Changes to an antibody Fv against a T9SS type A sorting domain-containing protein

The target is a T9SS type A sorting domain-containing protein from an Aerophobetes bacterium.

Target sequence, possibly a single domain: MRADLKVGLPAVAPALESLIVYPNPFKAAAGHSYITFEALTKEVTIRIFTLSGELVRKVELPFQYSWNWDLKNEQGEDVARGIYLYLVTNEAGEMRRGKIAVL

Starting heavy (HC) and light (LC) variable domains, each numbered sequentially: VH: QVQLQQPGSELVRPGASVKLSCKASGYTITNDFMHWVKQRPGQGLEWIGNILQGFGFINYNEKFKRKATLTVDTSSNTAYMELSSLTSEDSAVYFCTVNDGKYWGQGTSVTVSS VL: DVVMTQTPLSLPVSLGDQASISCRSSQSLLSSSGNNYLHWYLQKPGQSPKLLIYKASNRASGVPDRFSGSGSGTDFTLKISRVEAEDLGVYFCSQDLRDKYTFGGGTKLEIK

Predicted complex (target, then binder):
Amino acid sequence: MRADLKVGLPAVAPALESLIVYPNPFKAAAGHSYITFEALTKEVTIRIFTLSGELVRKVELPFQYSWNWDLKNEQGEDVARGIYLYLVTNEAGEMRRGKIAVL
Amino acid sequence: QVQLQQPGSELVRPGASVKLSCKASGYTITNDFMHWVKQRPGQGLEWIGNILQGFGFINYNEKFKRKATLTVDTSSNTAYMELSSLTSEDSAVYFCTVNDGKYWGQGTSVTVSS
Amino acid sequence: DVVMTQTPLSLPVSLGDQASISCRSSQSLLSSSGNNYLHWYLQKPGQSPKLLIYKASNRASGVPDRFSGSGSGTDFTLKISRVEAEDLGVYFCSQDLRDKYTFGGGTKLEIK
């Protein structure tokens, strides 16, 4: 028996309306290891930008309920402390955007 | 059904400006990068730039920084590209595209003629 | 800037032949998440480009399985197993790893 298996969750969320992104702020000193994007729909693209609009990370997730950002850019380097912007979009044309503080 | 509607052609004089439209239906363009692409007759594709209106991000190919101006009117769900100081080198078909290249407009043929 | 080099420039074929088109990028298109941001388009005369293959190897909706993409990093290949008349046109590769496109120069697939 997998005691950590979540029973009753759908394979993906029906809409991005339920998207939650946590922890925010991210605090490595508090033992945080990643930022979770949860309640994703099918066919999602997640983009993370600096405040100046430079792309930090882009992933495409065809069928996945959540994704963990390890705080690394596309080159595998740890991101600097600061404010980051995220954009989550899907093939159905939905989107959610927000800010993440990395301390 | 996603559609990007562009006018078929524009005839303009050298030195003038033209503002090309790309009206989306079935897709909210403020939430995605809208890209513009140039194609001269019988030639390849050149990326002009993009706009992500929701964050106010605009990026230009350096070649087009002083040629093109990208905007989006969110109330009409329409992207615009203004081309200034037109020369014969600007005679081309101009496409808009969204959703990482999944949806393309039919293109606007711009002819710069004296 | 990421430069895309596409070969051949022209590819004459007979119907039913296999066709192979190469695309090379000046930088790796492989993201840290394992996706190759390399895409293939077909453009027929007077039409806009149509997406065929996205992320190196995934066929877009409605694209026949005679089209296949392969490769990773800097070297990519599009194959057509049996060319049909509807496949004629110009093929482009593109990259958008940082949401800024560059395109290959194109390969004209035409009847010999």

All structures and changes in binding here are computed, not measured.

The first step, HC F55Q + LC S33D, is one to drop, as it is predicted to bind worse than the start. HC Phe55 in CDR-H2 rests against target Phe49, Leu85, Tyr86 and Arg97, while LC Ser33 in CDR-L1 only grazes target Arg57, Lys58 and Val59. Polar glutamine plausibly suits that largely hydrophobic patch poorly, but the variant cannot be placed reliably and neither change is isolated.

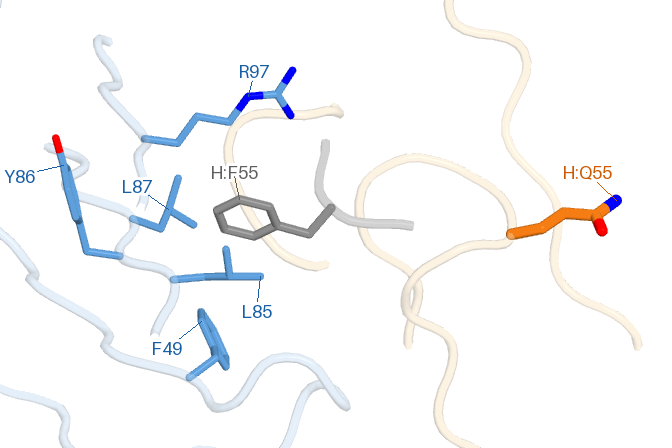
HC F55Q overlaid on the earlier pose near target Phe49, Leu85, Tyr86 and Arg97, with the old side chain gray, the new one orange and the target blue. Only one of the repeated predictions is pictured each time, with dashes for its possible hydrogen bonds; the description keeps to bonds found in a majority of the models.

Following HC F33E, predicted binding is weaker. Phe33 in CDR-H1 lies against target Arg47 and Phe49. Glutamate could in principle pair with the arginine, but no dependable pose emerges. The ring, which suits both an aromatic neighbor and arginine's flat guanidinium group, probably matters more.

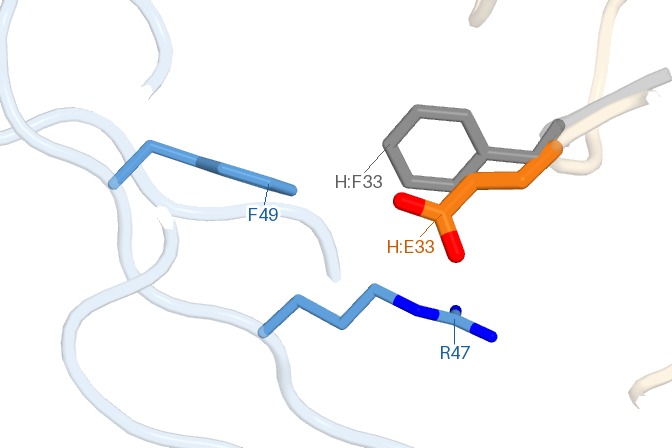
HC F33E with target Arg47 and Phe49.

Introduced together, HC F55L + LC D99N compromise the predicted affinity. Leucine keeps HC 55 hydrophobic but gives up the ring, and asparagine removes the charge behind the salt bridges from CDR-L3 Asp99 to target Arg47 and Lys58. Either loss could be responsible, and the new pose is uncertain.

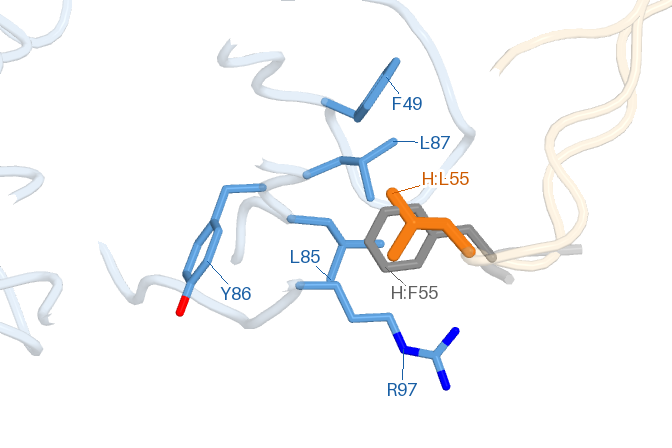
HC F55L with target Phe49, Leu85, Tyr86, Leu87 and Arg97.

The LC D99W variant is also a drop, with poorer predicted binding. A bulky, neutral indole cannot reproduce the salt bridges to target Arg47 and Lys58. Although its placement is unresolved, this lone change suggests that the site prefers a small acid.

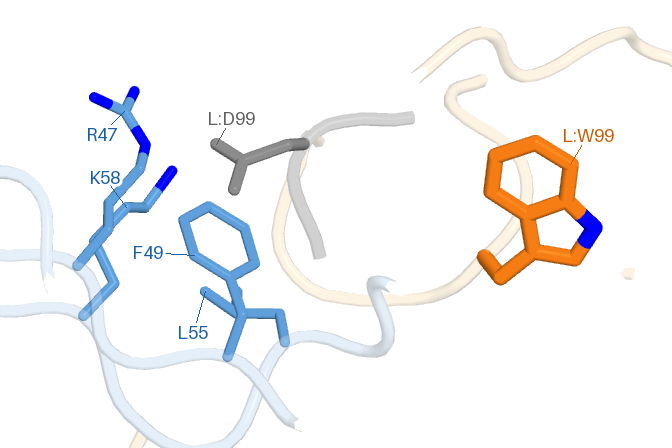
LC D99W overlaid on the earlier pose near target Arg47, Phe49, Leu55 and Lys58.

Following HC N31L + HC G54S, the binder is expected to bind more weakly. Asn31 in CDR-H1 leans on target Met95, and Gly54 in CDR-H2 hydrogen-bonds through its backbone to target Arg97. Neither change obviously rules out those contacts, and without a trustworthy pose the loss is unexplained.

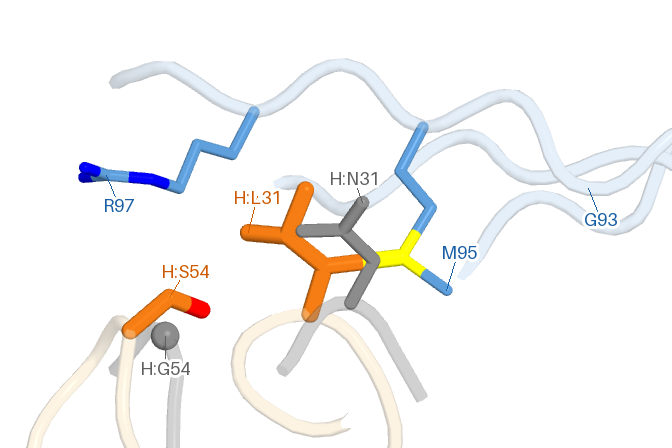
HC N31L + HC G54S with target Gly93, Met95 and Arg97.

LC S33R lowers the computed affinity. The serine makes only glancing contact with target Arg57, Lys58 and Val59, so there is little to lose directly. A long, positive side chain may be unwelcome beside those basic residues, though the model gives no firm pose to check.

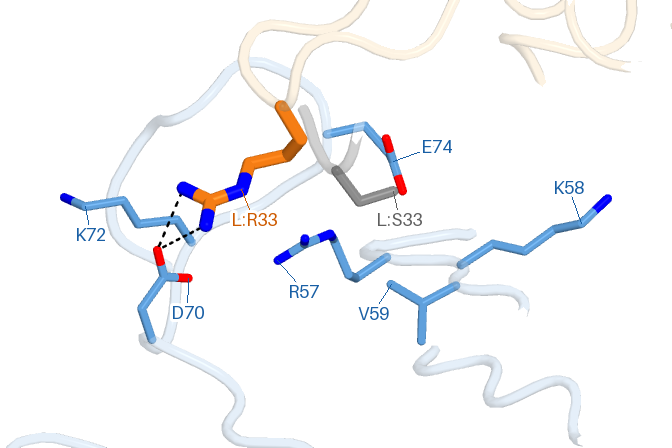
LC S33R with target Arg57, Lys58, Val59 and Glu74.

The HC D100K variant is a keeper, predicted to bind far better, and becomes the best design so far. Asp100 in CDR-H3 forms a salt bridge with target Arg47 but sits close to the like charge of target Glu60. Lysine gives up that bridge and makes one with target Glu91. The likely lesson is that this spot favors a positive charge, so an existing salt bridge can be worth trading when it comes with repulsion.

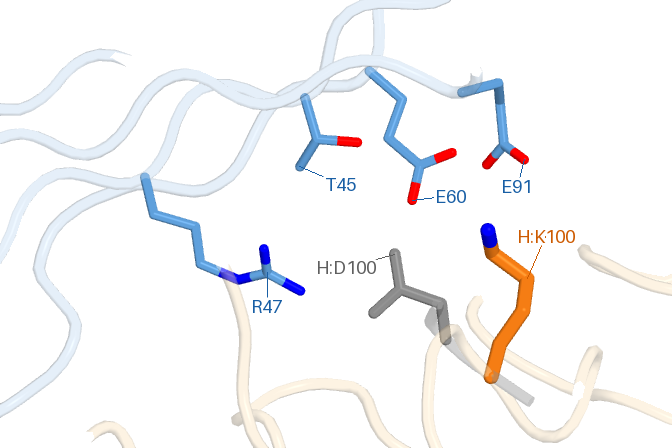
HC D100K with target Thr45, Arg47, Glu60 and Glu91.

Following HC F57I + LC S33D, predicted binding is stronger again, and both changes carry forward. In CDR-H2, Ile57 keeps the phenylalanine's contacts with target Phe49 and Gly53 but loses Leu85. LC Asp33 stays against target Val59 and adds a hydrogen bond to the backbone of target Glu60, as does LC Asn35.

Meanwhile, HC Lys100 leaves target Glu91 to lie against Glu60 and hydrogen-bond to Thr45, and LC Ser32 loses its hydrogen bonds to target Glu74. Tighter engagement around Glu60 may explain the gain, but neither change can take the credit alone.

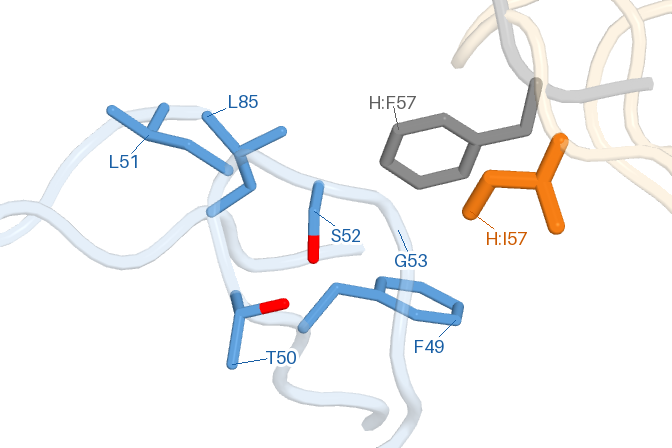
HC F57I with target Phe49, Gly53 and Leu85.

Introduced into this design, LC S31N roughly conserves the predicted affinity, so it is not kept. Ser31 in CDR-L1 just brushes target Lys58 and Glu74. Asparagine hydrogen-bonds to the Lys58 backbone, and further bonds appear from LC Ser32 to Glu74 and from the LC Leu97 backbone to Lys58. They bring no clear benefit, perhaps because water serves these groups equally well.

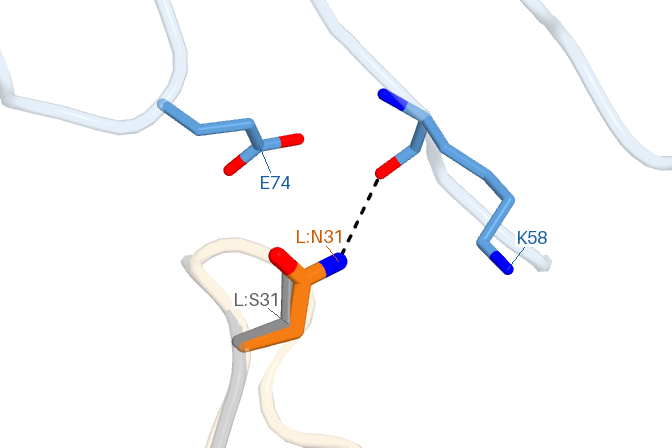
LC S31N with target Lys58 and Glu74.

The LC S31A variant shows no real predicted gain or loss, and serine stays. Alanine retains only a faint touch on target Glu74, while LC Ser32 regains its hydrogen bonds to that residue. The hydroxyl at LC 31 appears dispensable.

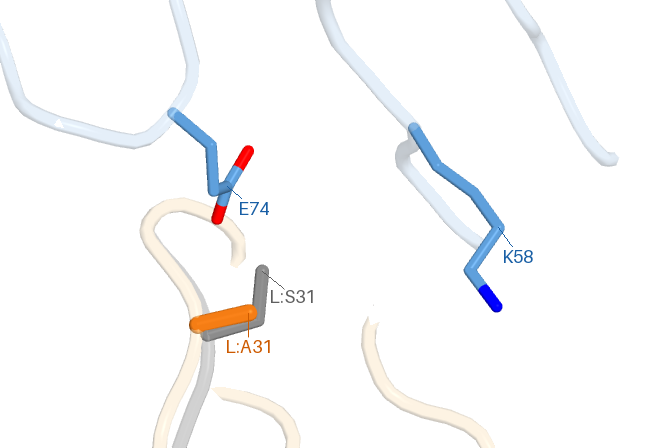
LC S31A with target Lys58 and Glu74.

Following LC D33R, modelled binding is far weaker. Arginine keeps the contact with target Val59 and reaches Leu61 and Gln64, but loses aspartate's hydrogen bond to the Glu60 backbone. HC Lys100 also stops nestling against Glu60. New contacts from HC Asn31 to the target Gly93 backbone and from LC Arg98 to target Leu55 evidently do not compensate. Arginine has now fared worse than both serine and aspartate here, suggesting a mismatch of length or charge.

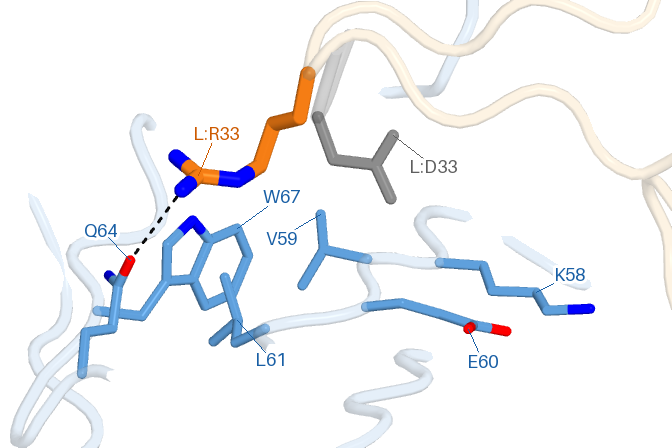
LC D33R with target Lys58, Val59, Glu60, Leu61 and Gln64.

HC K100F severely compromises the predicted affinity. In the best design so far, Lys100 hydrogen-bonds to target Thr45 and lies along Glu60, forming a salt bridge with it. Phenylalanine makes no lasting target contact. This suggests that lysine contributes interactions of its own, beyond removing the original aspartate's repulsion.

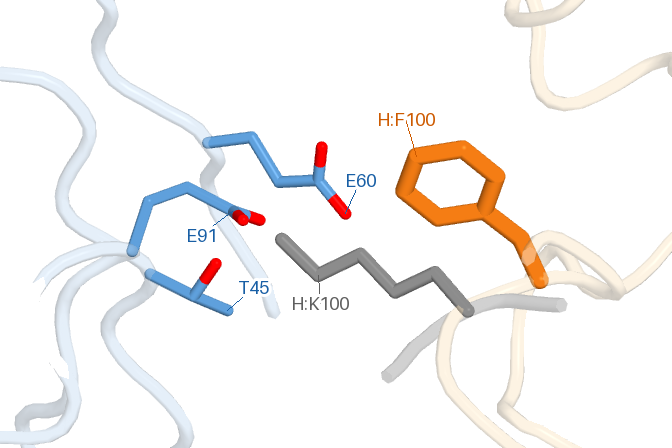
HC K100F with target Thr45, Glu60 and Glu91.

The LC L97T variant is predicted to bind about equally well and is set aside. Either side chain at this CDR-L3 position only skims target Lys58, which probably explains the indifference. The hydrogen bond from LC Ser32 to target Glu74 returns, again without evident benefit.

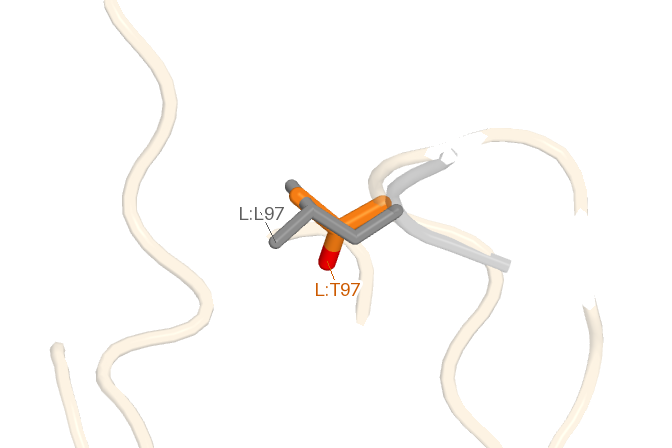
LC L97T, with no target residue near enough to be drawn.

Following HC F55Q + LC Y37W, predicted binding is much weaker. HC Gln55 hydrogen-bonds to the backbone of target Tyr86 and still touches Leu87, but gives up the ring's packing against Phe49, Leu85, Tyr86 and Arg97. In CDR-L1, Trp37 covers target Lys58 and Glu60 as tyrosine does. HC Lys100 loses its Thr45 bond and Glu60 packing, while LC Ser32 bonds to target Glu74. The missing phenylalanine is the natural suspect, although the tryptophan may also disturb the Glu60 region.

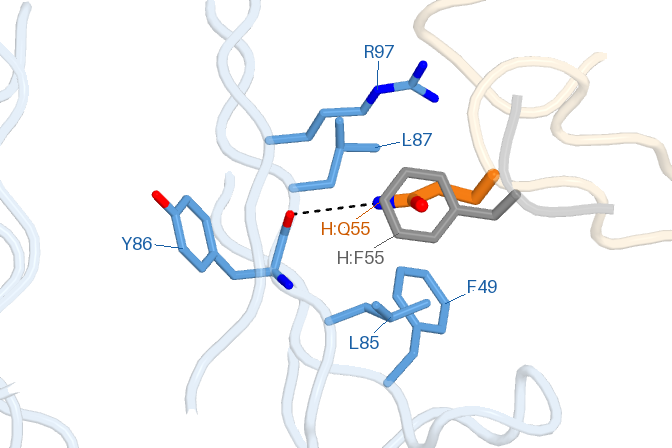
HC F55Q with target Phe49, Leu85, Tyr86, Leu87 and Arg97.

Introduced together, HC M34L + HC G54V improve the predicted affinity, giving a new best design so far. Neither methionine nor leucine at CDR-H1 position 34 makes steady target contact. Val54 preserves the backbone hydrogen bond to target Arg97 and adds packing against Leu87 and Arg97. A branched hydrophobic group plausibly fills space that glycine leaves empty and polar serine would suit less well, but an indirect contribution from Leu34 remains possible.

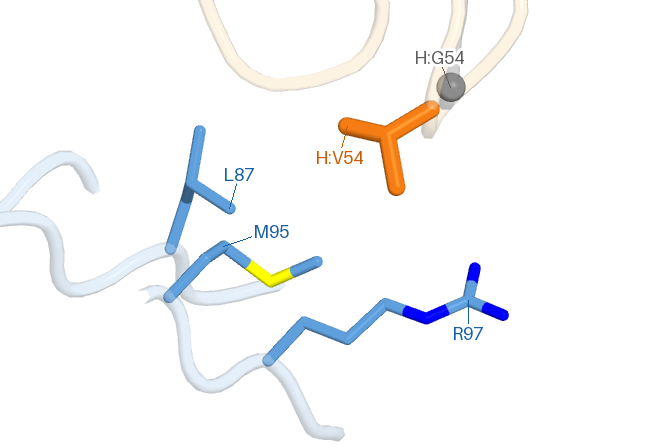
HC G54V with target Leu87, Met95 and Arg97.

The LC S31N variant of this updated design offers no clear predicted gain or loss and is not retained. Asparagine again replaces serine's fleeting contact with target Lys58 and Glu74 with a hydrogen bond to the Lys58 backbone. That bond seems worth little in either background.

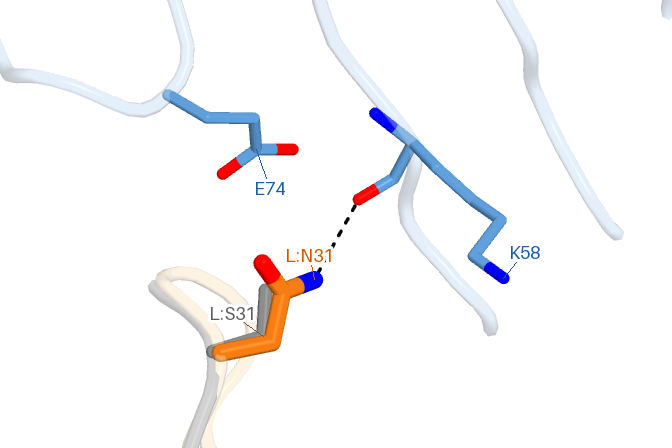
LC S31N with target Lys58 and Glu74.

Following HC F33R + LC D99G, the binder is expected to bind far more weakly. The first change replaces the ring against target Arg47 and Phe49 with a charge that could repel Arg47. The second strips out the side chain that forms salt bridges with target Arg47 and Lys58. No reliable pose is found, but both positions have also suffered when changed alone.

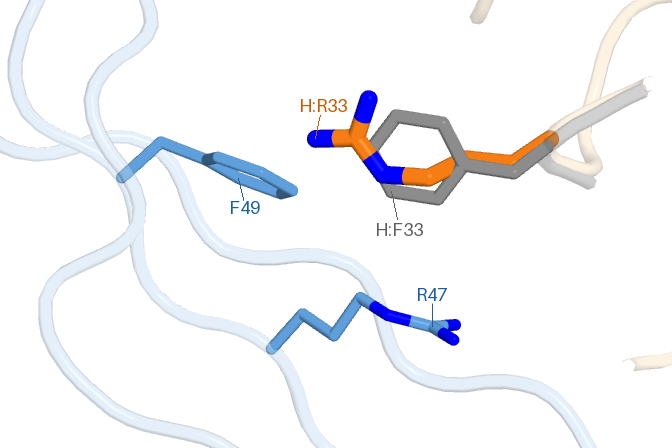
HC F33R overlaid on the earlier pose near target Arg47 and Phe49.

HC I57R + HC N99S sharply reduce the computed affinity. HC Arg57 still touches target Gly53 but loses isoleucine's contact with Phe49. In CDR-H3, the shorter Ser99 hardly reaches target Glu91, to which asparagine hydrogen-bonds. The lost hydrophobic contact, the lost bond or both could account for the result.

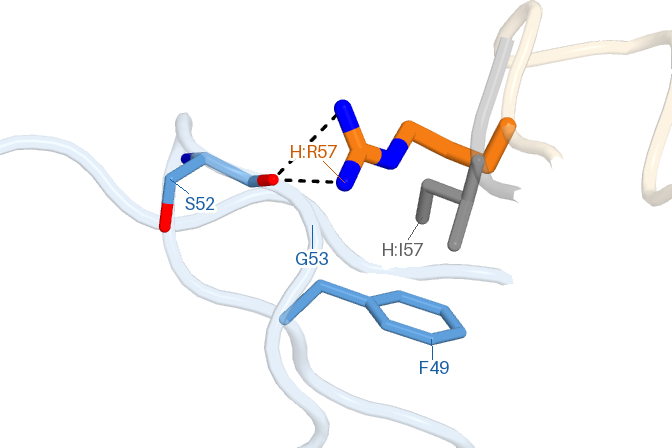
HC I57R with target Phe49, Ser52 and Gly53.

The best design overall therefore carries HC M34L + HC G54V + HC F57I + HC D100K + LC S33D. It is predicted to bind far better than the start, with a confidently modelled interface.

Its sequence is: VH: QVQLQQPGSELVRPGASVKLSCKASGYTITNDFLHWVKQRPGQGLEWIGNILQVFGIINYNEKFKRKATLTVDTSSNTAYMELSSLTSEDSAVYFCTVNKGKYWGQGTSVTVSS VL: DVVMTQTPLSLPVSLGDQASISCRSSQSLLSSDGNNYLHWYLQKPGQSPKLLIYKASNRASGVPDRFSGSGSGTDFTLKISRVEAEDLGVYFCSQDLRDKYTFGGGTKLEIK

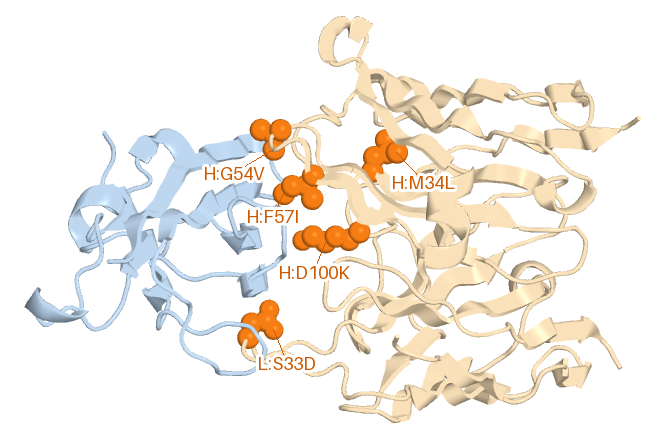
The final complex, with the target pale blue, the binder pale orange and side chains that differ from the start as orange spheres.

For this target, the predictions favor hydrophobic cover over its Phe49, Leu85 and Leu87 and the neighboring Arg97. That means phenylalanine at HC 33 and HC 55, supported by HC Leu52, Val54 and Ile57. The evidence for positions 54, 55 and 57 comes only from paired changes.

Around that patch, the predictions favor matched charges: lysine at HC 100 toward target Glu60 and Thr45, and aspartate at LC 99 toward target Arg47 and Lys58. Short polar side chains complete the modelled interface, with LC Asp33 and Asn35 bonding to the target Glu60 backbone and HC Asn99 to target Glu91.

The changes to avoid, on these predictions, are charged or polar replacements for the hydrophobic residues, an acid or phenylalanine at HC 100, arginine at LC 33 and loss of the acid at LC 99. LC 31 and LC 97 tolerate the changes tried, but extra hydrogen bonds around that edge bring no clear predicted gain.